Interviewer: Which surface of the target does the binder cover?

Designer: The target is a bacterial histidine phosphatase family protein, and the minibinder lies across one of its helices and the neighbouring strands and loops. Every structure and outcome here is computed, with no assay behind it.

Interviewer: The target's sequence is MQPFLFLRHGQSTANRDGVIAGSTDAALTELGEAQAREAAAALAGSGIRRIVASPLSRALRTAEAVADALGLPVETDAGLVERDWGVLEGQPLAARDGYFTNPEGGESWEAFRDRAWAACQPIIAAGPAPLARPSPVLIVAHAGIMRVLRDRLGLDFEAKGVANALPMRFTPPDSAGLPWTLEPVTKLQPEPASTPVIV

The binder starts as HLSARERRRAALKAQLARVADQVYGGDESSDEEDLVAGLRAVQIAEWNPGYFSEEELERIRALRERLEELIREKEADGDDDDDDDQ

In silico complex, binder last:
Amino acid sequence: MQPFLFLRHGQSTANRDGVIAGSTDAALTELGEAQAREAAAALAGSGIRRIVASPLSRALRTAEAVADALGLPVETDAGLVERDWGVLEGQPLAARDGYFTNPEGGESWEAFRDRAWAACQPIIAAGPAPLARPSPVLIVAHAGIMRVLRDRLGLDFEAKGVANALPMRFTPPDSAGLPWTLEPVTKLQPEPASTPVIV
Amino acid sequence: HLSARERRRAALKAQLARVADQVYGGDESSDEEDLVAGLRAVQIAEWNPGYFSEEELERIRALRERLEELIREKEADGDDDDDDDQ
């Protein structure tokens, strides 16, 4: 498999209000729109060849900001939709009895994990054409999808989730297998001459 | 020579210092794009807590809260601005 990029959508109204969205189509806030533009700037020059997004508006709008900046189309994949939290959708985040308990009317962790991985795996495994640039795909989706990716790629999937609109890079190990590594995409401009601590 | 990790740590600390100077150091307002870029730097720092002492992490947390507050203020001003010059 090749390195790929992941972007959690910008802040949604559900994130701002501290409620569970899941499959409910909560929109981006104005901060979320600004975060999407910043993520697009951070991803400039990353060599992204393909953008695949959750069709939920918060993810799709985030993906469109990146796509517009990069001159790429957005593909959607319904398997990238956030975990269906059933009766808990719209409730405060504190109403959740832990991430791995199964909500009434929603998806069990295992069902969500299997659906999300079935969507992600072919996107990640799609090799470049021989003449295509070996450049990453970008997946734009949700915190739950990131958790599934961590689980399947040998990372700590119980760790705190990723921030809204912080672009992340997954890098495979040198040999086939696990674990992958995960780090933020950074375009920070250091002040190289101004940091000599040695005197 | 420095490793790639050491260079990334140094660059991030320098960026956070510039963000703190923007946020605490004067009366001039940063525009929303500058504040969101600062928030991104803070989020990268929170992803890498091993780069920082406990004291630094507490200051980073405070910086994030202040950035979020300033962004909310700019968004409220944009929504509520009077069309009159007064």
């Amino acid at each position: 498999m090749q390195p790929f990029l992941f972007l959690r959508h910008g802040q949604s109204t559900a994130n701002r209000d501290g409620v569970i969205a899941g499959s409910t189509d909560a929109a981006l806030t104005e901060l979320g729109e600004a975060q999407a533009r910043e993520a697009a700037a951070a991803l400039a020059g990353s060599g992204i060849r393909r953008i695949v997004a959750s069709p939920l508006s918060r993810a799709l709008r985030t993906a469109e900001a990146v796509a517009d900046a990069l001159g790429l189309p957005v593909e959607t994949d319904a398997g990238l939709v956030e975990r269906d939290w059933g009766v808990l959708e719209g409730q405060p985040l504190a109403a959740r009895d832990g991430y791995f308990t199964n909500p009434e009317g929603g998806e069990s962790w295992e069902a969500f994990r299997d659906r999300a991985w079935a969507a992600c795996q072919p996107i990640i495994a799609a090799g470049p054409a021989p003449l295509a640039r070996p450049s990453p795909v970008l997946i734009v989706a949700h915190a739950g999808i990131m958790r599934v990716l961590r689980d399947r790629l040998g990372l700590d999937f119980e760790a705190k989730g990723v921030a809204n609109a912080l672009p992340m890079r997954f890098t495979p190990p040198d040999s086939a297998g696990l674990p992958w590594t995960l780090e933020p995409v950074t375009k920070l401009q250091p002040e190289p001459a101004s940091t000599p601590v040695i005197v | 020579h420095l490793s790639a990790r050491e260079r990334r740590r140094a660059a991030l600390k320098a960026q956070l210092a510039r963000v703190a100077d923007q946020v605490y150091g004067g009366d001039e307002s940063s525009d929303e794009e500058d504040l969101v870029a600062g928030l991104r730097a803070v989020q990268i720092a929170e992803w890498n807590p091993g780069y920082f002492s406990e004291e630094e992490l507490e200051r980073i947390r405070a910086l994030r809260e202040r950035l979020e507050e300033l962004i909310r203020e700019k968004e409220a001003d944009g929504d509520d601005d009077d069309d009159d010059d007064q």

The best design so far serves as each trial's parent sequence. What is Ala37→Gln/Ile44→Thr likely to do to binding?

Designer: Likely diminish it, and no reliable pose emerges. In the parent sequence these second-helix residues only brush the target, Ala37 at Glu38 and Ile44 around Pro184 and Thr186. Threonine offers less hydrophobic surface, but either mutation could be responsible.

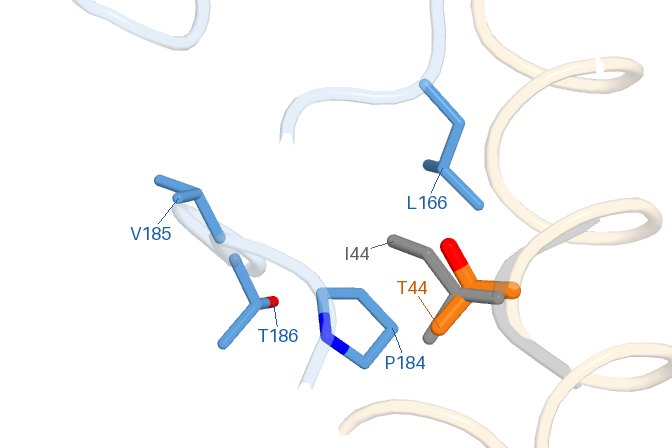
Ile44→Thr overlaid on the parent pose near target Leu166, Pro184, Val185 and Thr186, with the old side chain gray, the new orange and the target's residues blue. Only one of the repeated predictions is pictured each time, with dashes for its possible hydrogen bonds; a bond that most other predictions lack is treated as absent in the text.

Interviewer: Does Glu32→Gln/Glu75→Asp strengthen binding?

Designer: No, predicted binding stays about the same. Position 32 still grazes the target helix. The shorter Asp75 avoids the like charge of target Glu30 but gives up packing and a hydrogen bond to target Leu31, effects that may cancel.

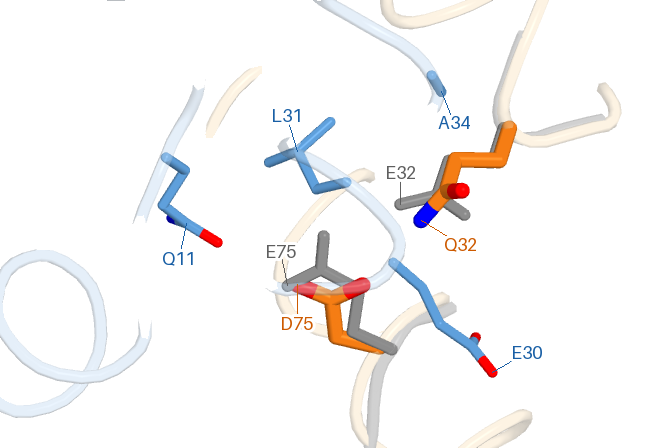
Glu32→Gln and Glu75→Asp near target Gln11, Glu30, Leu31 and Ala34.

Interviewer: Is binding diminished in the Arg8→Glu variant?

Designer: No, it is predicted to be enhanced, and we keep the mutation. Either side chain in this first-helix position just skims target Thr186, so the benefit may be indirect. The pose shifts, settling binder Ile44 against Thr186 and separating binder Asp79 from target Glu30.

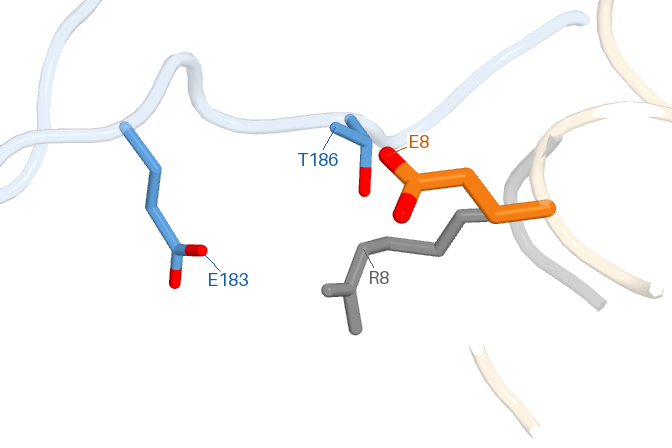
Arg8→Glu beside target Glu183 and Thr186.

Interviewer: What happens to binding in the Gln15→Pro/Val36→Thr variant?

Designer: It likely drops sharply, with no dependable pose. Gln15 hardly reaches target Gln189, but proline could disrupt the binder's first helix. Val36 rests on target Ala34, Gln35 and Glu38, where threonine's hydroxyl may fit poorly. Either could do the damage.

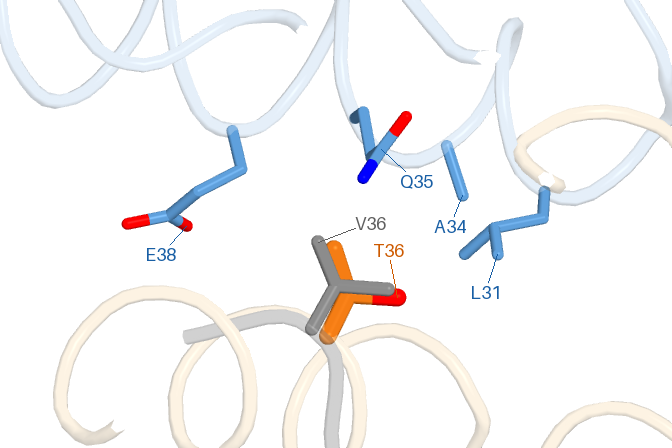
Val36→Thr overlaid on the parent pose near target Leu31, Ala34, Gln35 and Glu38.

Interviewer: What happens to affinity when Ala37→His/Gln43→Met is introduced?

Designer: Predicted affinity holds steady. His37 gains a hydrogen bond to target Glu38, and Met43 covers target Ala163 and Leu166 as glutamine does. However, the pose shifts and undoes both contact changes seen with Arg8→Glu, perhaps offsetting the new bond.

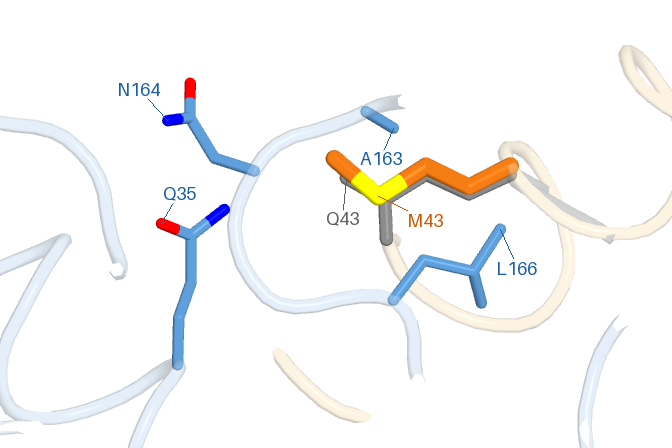
Gln43→Met among target Gln35, Ala163, Asn164 and Leu166.

Interviewer: Your verdict on Trp47→Ile/Glu75→Ile: a help, a hindrance or neither?

Designer: A major predicted hindrance, leaving no credible pose. Trp47 spans target Val162, Met168, Leu182 and Pro184, a hydrophobic patch probably too broad for isoleucine. Glu75 lies against target Glu30 and Leu31. Since aspartate there seems tolerated, I suspect the lost tryptophan, though this trial doesn't isolate it.

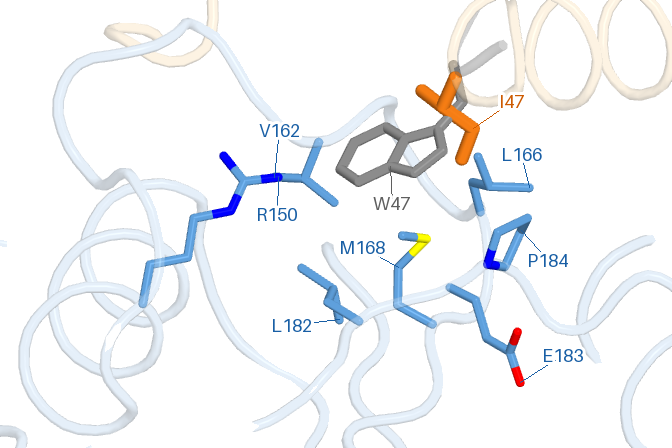
Trp47→Ile with target residues including Val162, Met168, Leu182 and Pro184.

Interviewer: What is Arg9→Ser/Arg18→Leu/Ala37→Ser/Leu39→Phe likely to do?

Designer: Likely weaken binding, and the pose becomes uncertain. Leucine cannot keep Arg18's salt bridge to target Glu191. Arg9 has no stable contact, while Ala37 and Leu39 only skim the target helix. The bridge is just one possible cause.

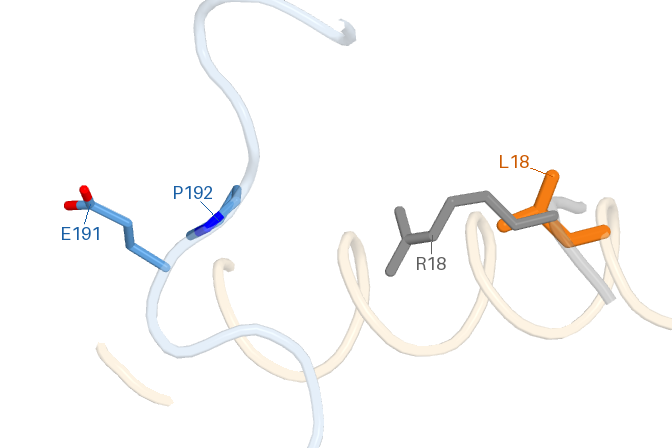
Arg18→Leu near target Glu191 and Pro192.

Interviewer: Does Asp82→Gly strengthen binding?

Designer: No, modelled binding is about the same. This position in the binder's acidic tail makes no lasting target contact with either residue.

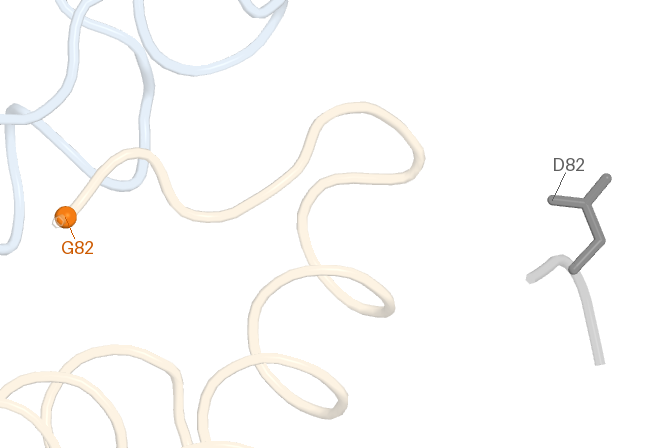
Asp82→Gly, with no target residue close enough to draw.

Interviewer: Is binding diminished with Arg9→Glu?

Designer: No, it is predicted to be undiminished. The pose moves, but neither side chain steadily engages the target, which may be why the charge reversal matters so little.

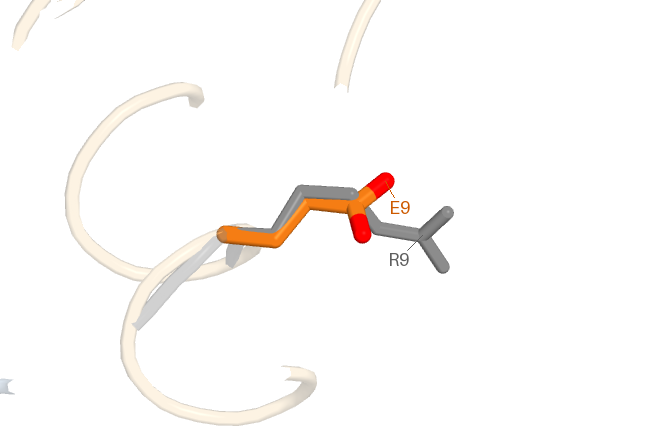
Arg9→Glu, with no target residue near enough to show.

Interviewer: What happens to binding with Ile71→Leu/Asp80→Ser?

Designer: It likely goes up, and both mutations carry forward. The contacts don't explain it. Leu71, in the third helix, touches target Leu31 less than isoleucine does, and tail position 80 has no steady partner before or after.

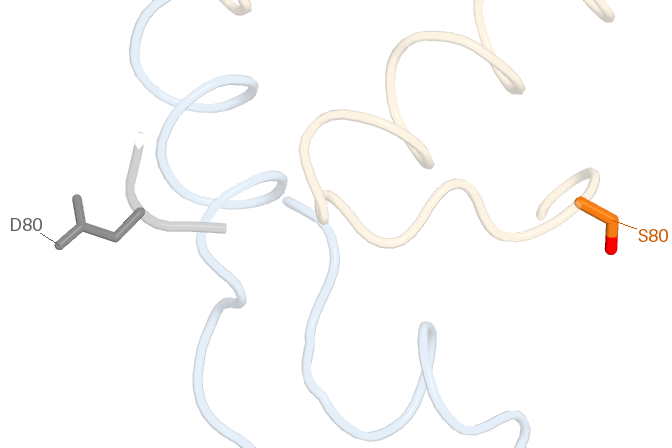
Asp80→Ser, with no target residue within drawing range.

Interviewer: What happens to affinity with Glu32→Leu/Asp83→Asn?

Designer: Predicted affinity rises greatly, giving a new parent sequence. Glu32 rests on target Ala34, while Leu32 also packs against target Glu30. Asn83 loses aspartate's contact with target Lys160. The earlier variant with Gln32 removes the same charge without benefit, so leucine's hydrophobic surface may matter, though neither mutation is isolated.

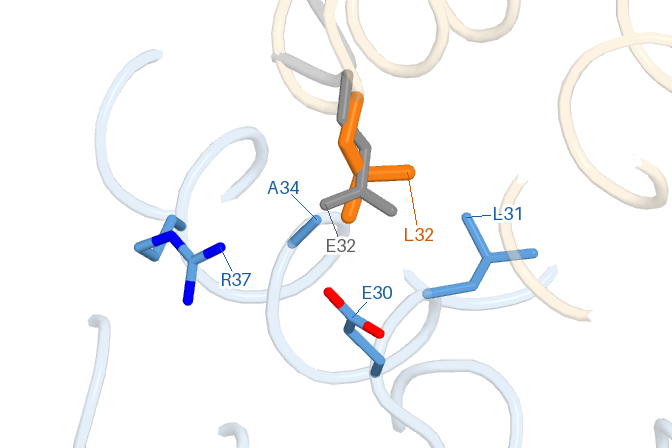
Glu32→Leu beside target Glu30, Leu31, Ala34 and Arg37.

Interviewer: Is Gln15→Ala/Glu33→Ala/Glu75→Thr/Asp79→Val a help, a hindrance or neither?

Designer: A predicted help, and all four stay. Ala15 still grazes target Leu188, Ala33 gives up a salt bridge to target Arg37, Thr75 loosens its contact with target Leu31, and Val79 newly brushes target Gln11 and Leu31. The gain may arise elsewhere: binder Asp77 pairs with target Arg16, binder Gly78's backbone hydrogen-bonds to Gln11, and binder Trp47 packs against target Val162.

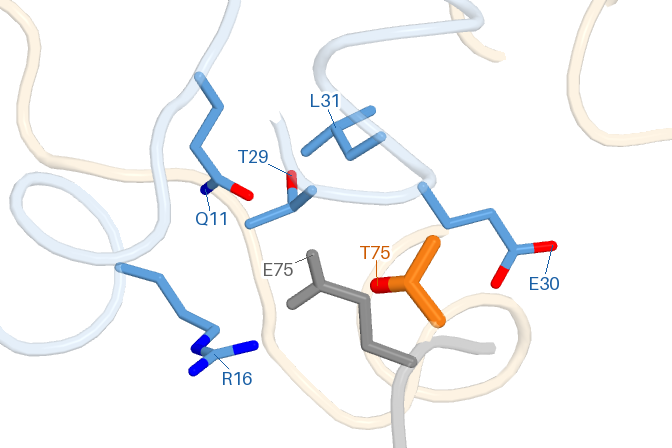
Glu75→Thr near target Gln11, Arg16, Thr29, Glu30 and Leu31.

Interviewer: What is Lys74→Val/Asp82→Asn likely to do?

Designer: Likely nothing. Position 74 has no consistent target contact either way. Asp82 now rests on target Ala163, and asparagine trades that for a hydrogen bond to target Arg8, apparently an even exchange.

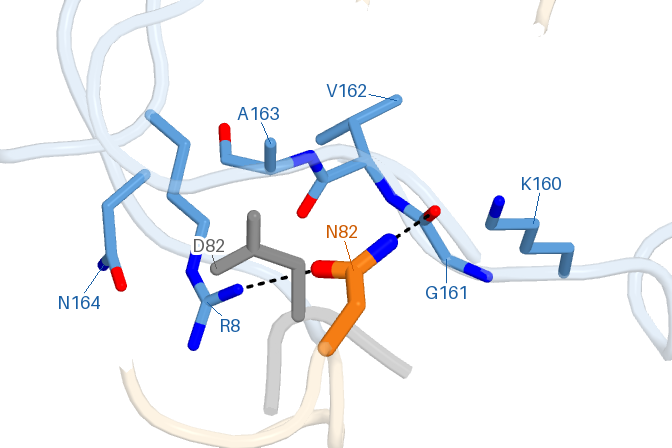
Asp82→Asn near target Arg8 and the loop from Lys160 to Asn164.

Interviewer: Does Asp82→Gly strengthen binding in this parent sequence?

Designer: No, computed binding barely moves. Glycine swaps packing on target Ala163 for a backbone hydrogen bond with target Gly161. Binder Asp84 reaches target Arg8 and Asn15, and binder Asp77 meets target Leu31, without net benefit.

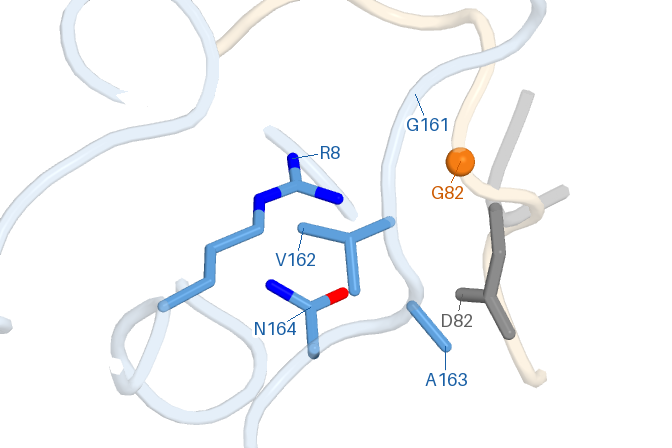
Asp82→Gly near target Arg8, Gly161, Val162, Ala163 and Asn164.

Interviewer: Is binding diminished with Arg18→Leu/Arg40→Lys/Leu71→Ile/Asn83→Val?

Designer: Yes, in the prediction. Lys40 keeps the salt bridge to target Glu38 but loses arginine's packing on target Ala42 and its hydrogen bond to target Lys187's backbone. Leu18 loses a faint contact around target Glu191, Ile71 packs closer to target Leu31, and position 83 moves from target Lys160 to Gly161. Losing arginine's longer, branched tip at 40 is a plausible cause, but unproven.

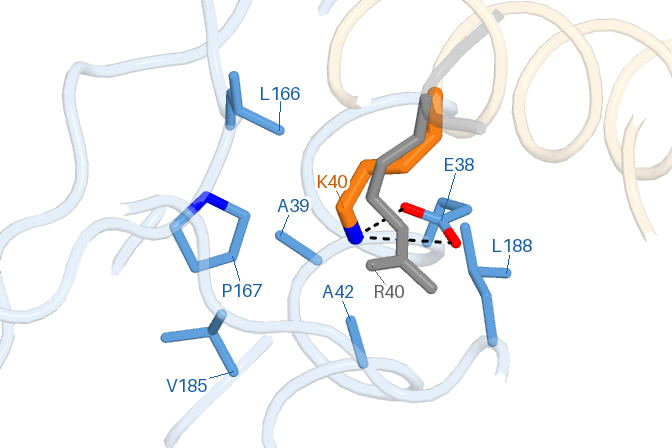
Arg40→Lys among target residues including Glu38, Ala42, Leu166 and Val185.

Interviewer: What happens to binding with Thr75→Val/Asp82→Phe?

Designer: It likely stays put. Val75 skims target Leu31 much as threonine does. Phe82 leaves target Ala163 for Leu31 and forms a backbone hydrogen bond with target Asn164, while binder Trp47 slips off target Val162, perhaps balancing things.

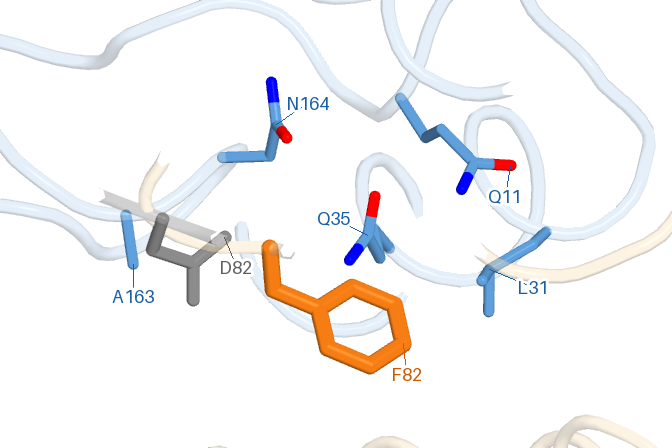
Asp82→Phe near target Gln11, Leu31, Gln35, Ala163 and Asn164.

Interviewer: What happens to affinity with Asn48→Leu/Asp82→Gly?

Designer: Predicted affinity holds steady. Leu48, just past the second helix, packs on target Pro184, which asparagine only grazes. Gly82 leaves target Ala163 and binder Asp84 gains polar partners, but binder Trp47 again loses target Val162. The tail seems to have several equivalent arrangements.

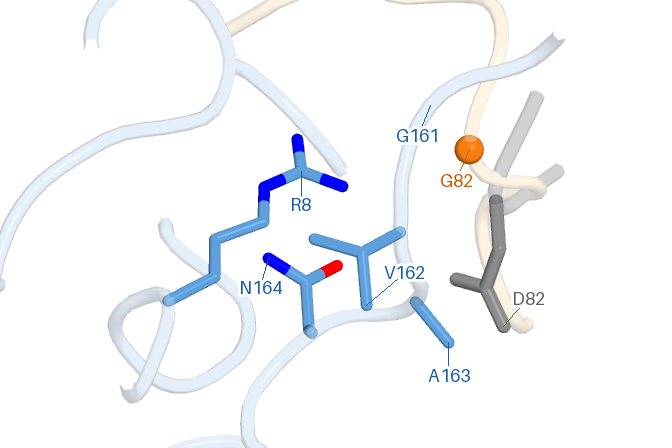
Asp82→Gly beside target Arg8 and the stretch from Gly161 to Asn164.

Interviewer: Which design comes out best?

Designer: The one completed by Gln15→Ala/Glu33→Ala/Glu75→Thr/Asp79→Val, which also carries Arg8→Glu, Ile71→Leu/Asp80→Ser and Glu32→Leu/Asp83→Asn. It is predicted to bind far better than the start, with a confidently modelled interface. Its sequence is HLSARERERAALKAALARVADQVYGGDESSDLADLVAGLRAVQIAEWNPGYFSEEELERIRALRERLEELLREKTADGVSDDNDDQ

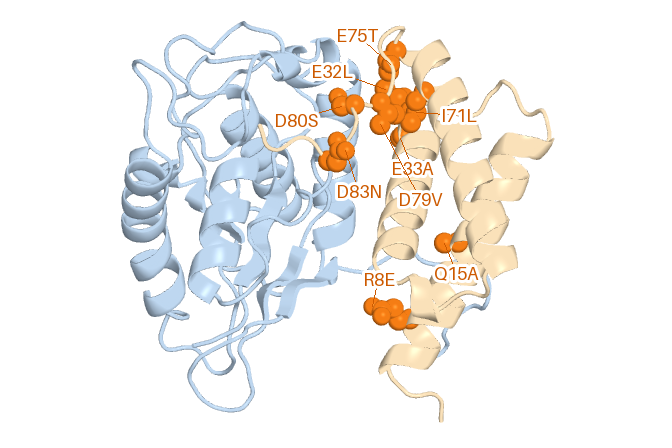
The whole final complex, with the target pale blue, the binder pale orange and side chains that differ from the start as orange spheres.

Interviewer: What does this target want from a binder?

Designer: The predictions favor an interface carried by the binder's second helix. Leu32 and Val36 supply hydrophobic side chains against the target helix around Ala34. Arg40 links target Glu38 to the target's backbone, Ile44 rests on target Pro184 and Thr186, and Trp47 spreads a large aromatic ring over the patch around target Met168.

On the binder's first helix, the predictions prefer glutamate to arginine at 8, the only gain traced to a single mutation. In the tail, Asp77 and Asp85 meet target arginines and Ser80 hydrogen-bonds to target Gln11 and Asn15, so polar and acidic residues seem suited there, while position 82 is permissive.

The predictions argue against proline within the first helix, threonine at 36 or 44, a smaller residue at 47, and replacing Arg18 or Arg40, though each warning comes from combined mutations. Extra contacts alone often leave predicted binding unchanged.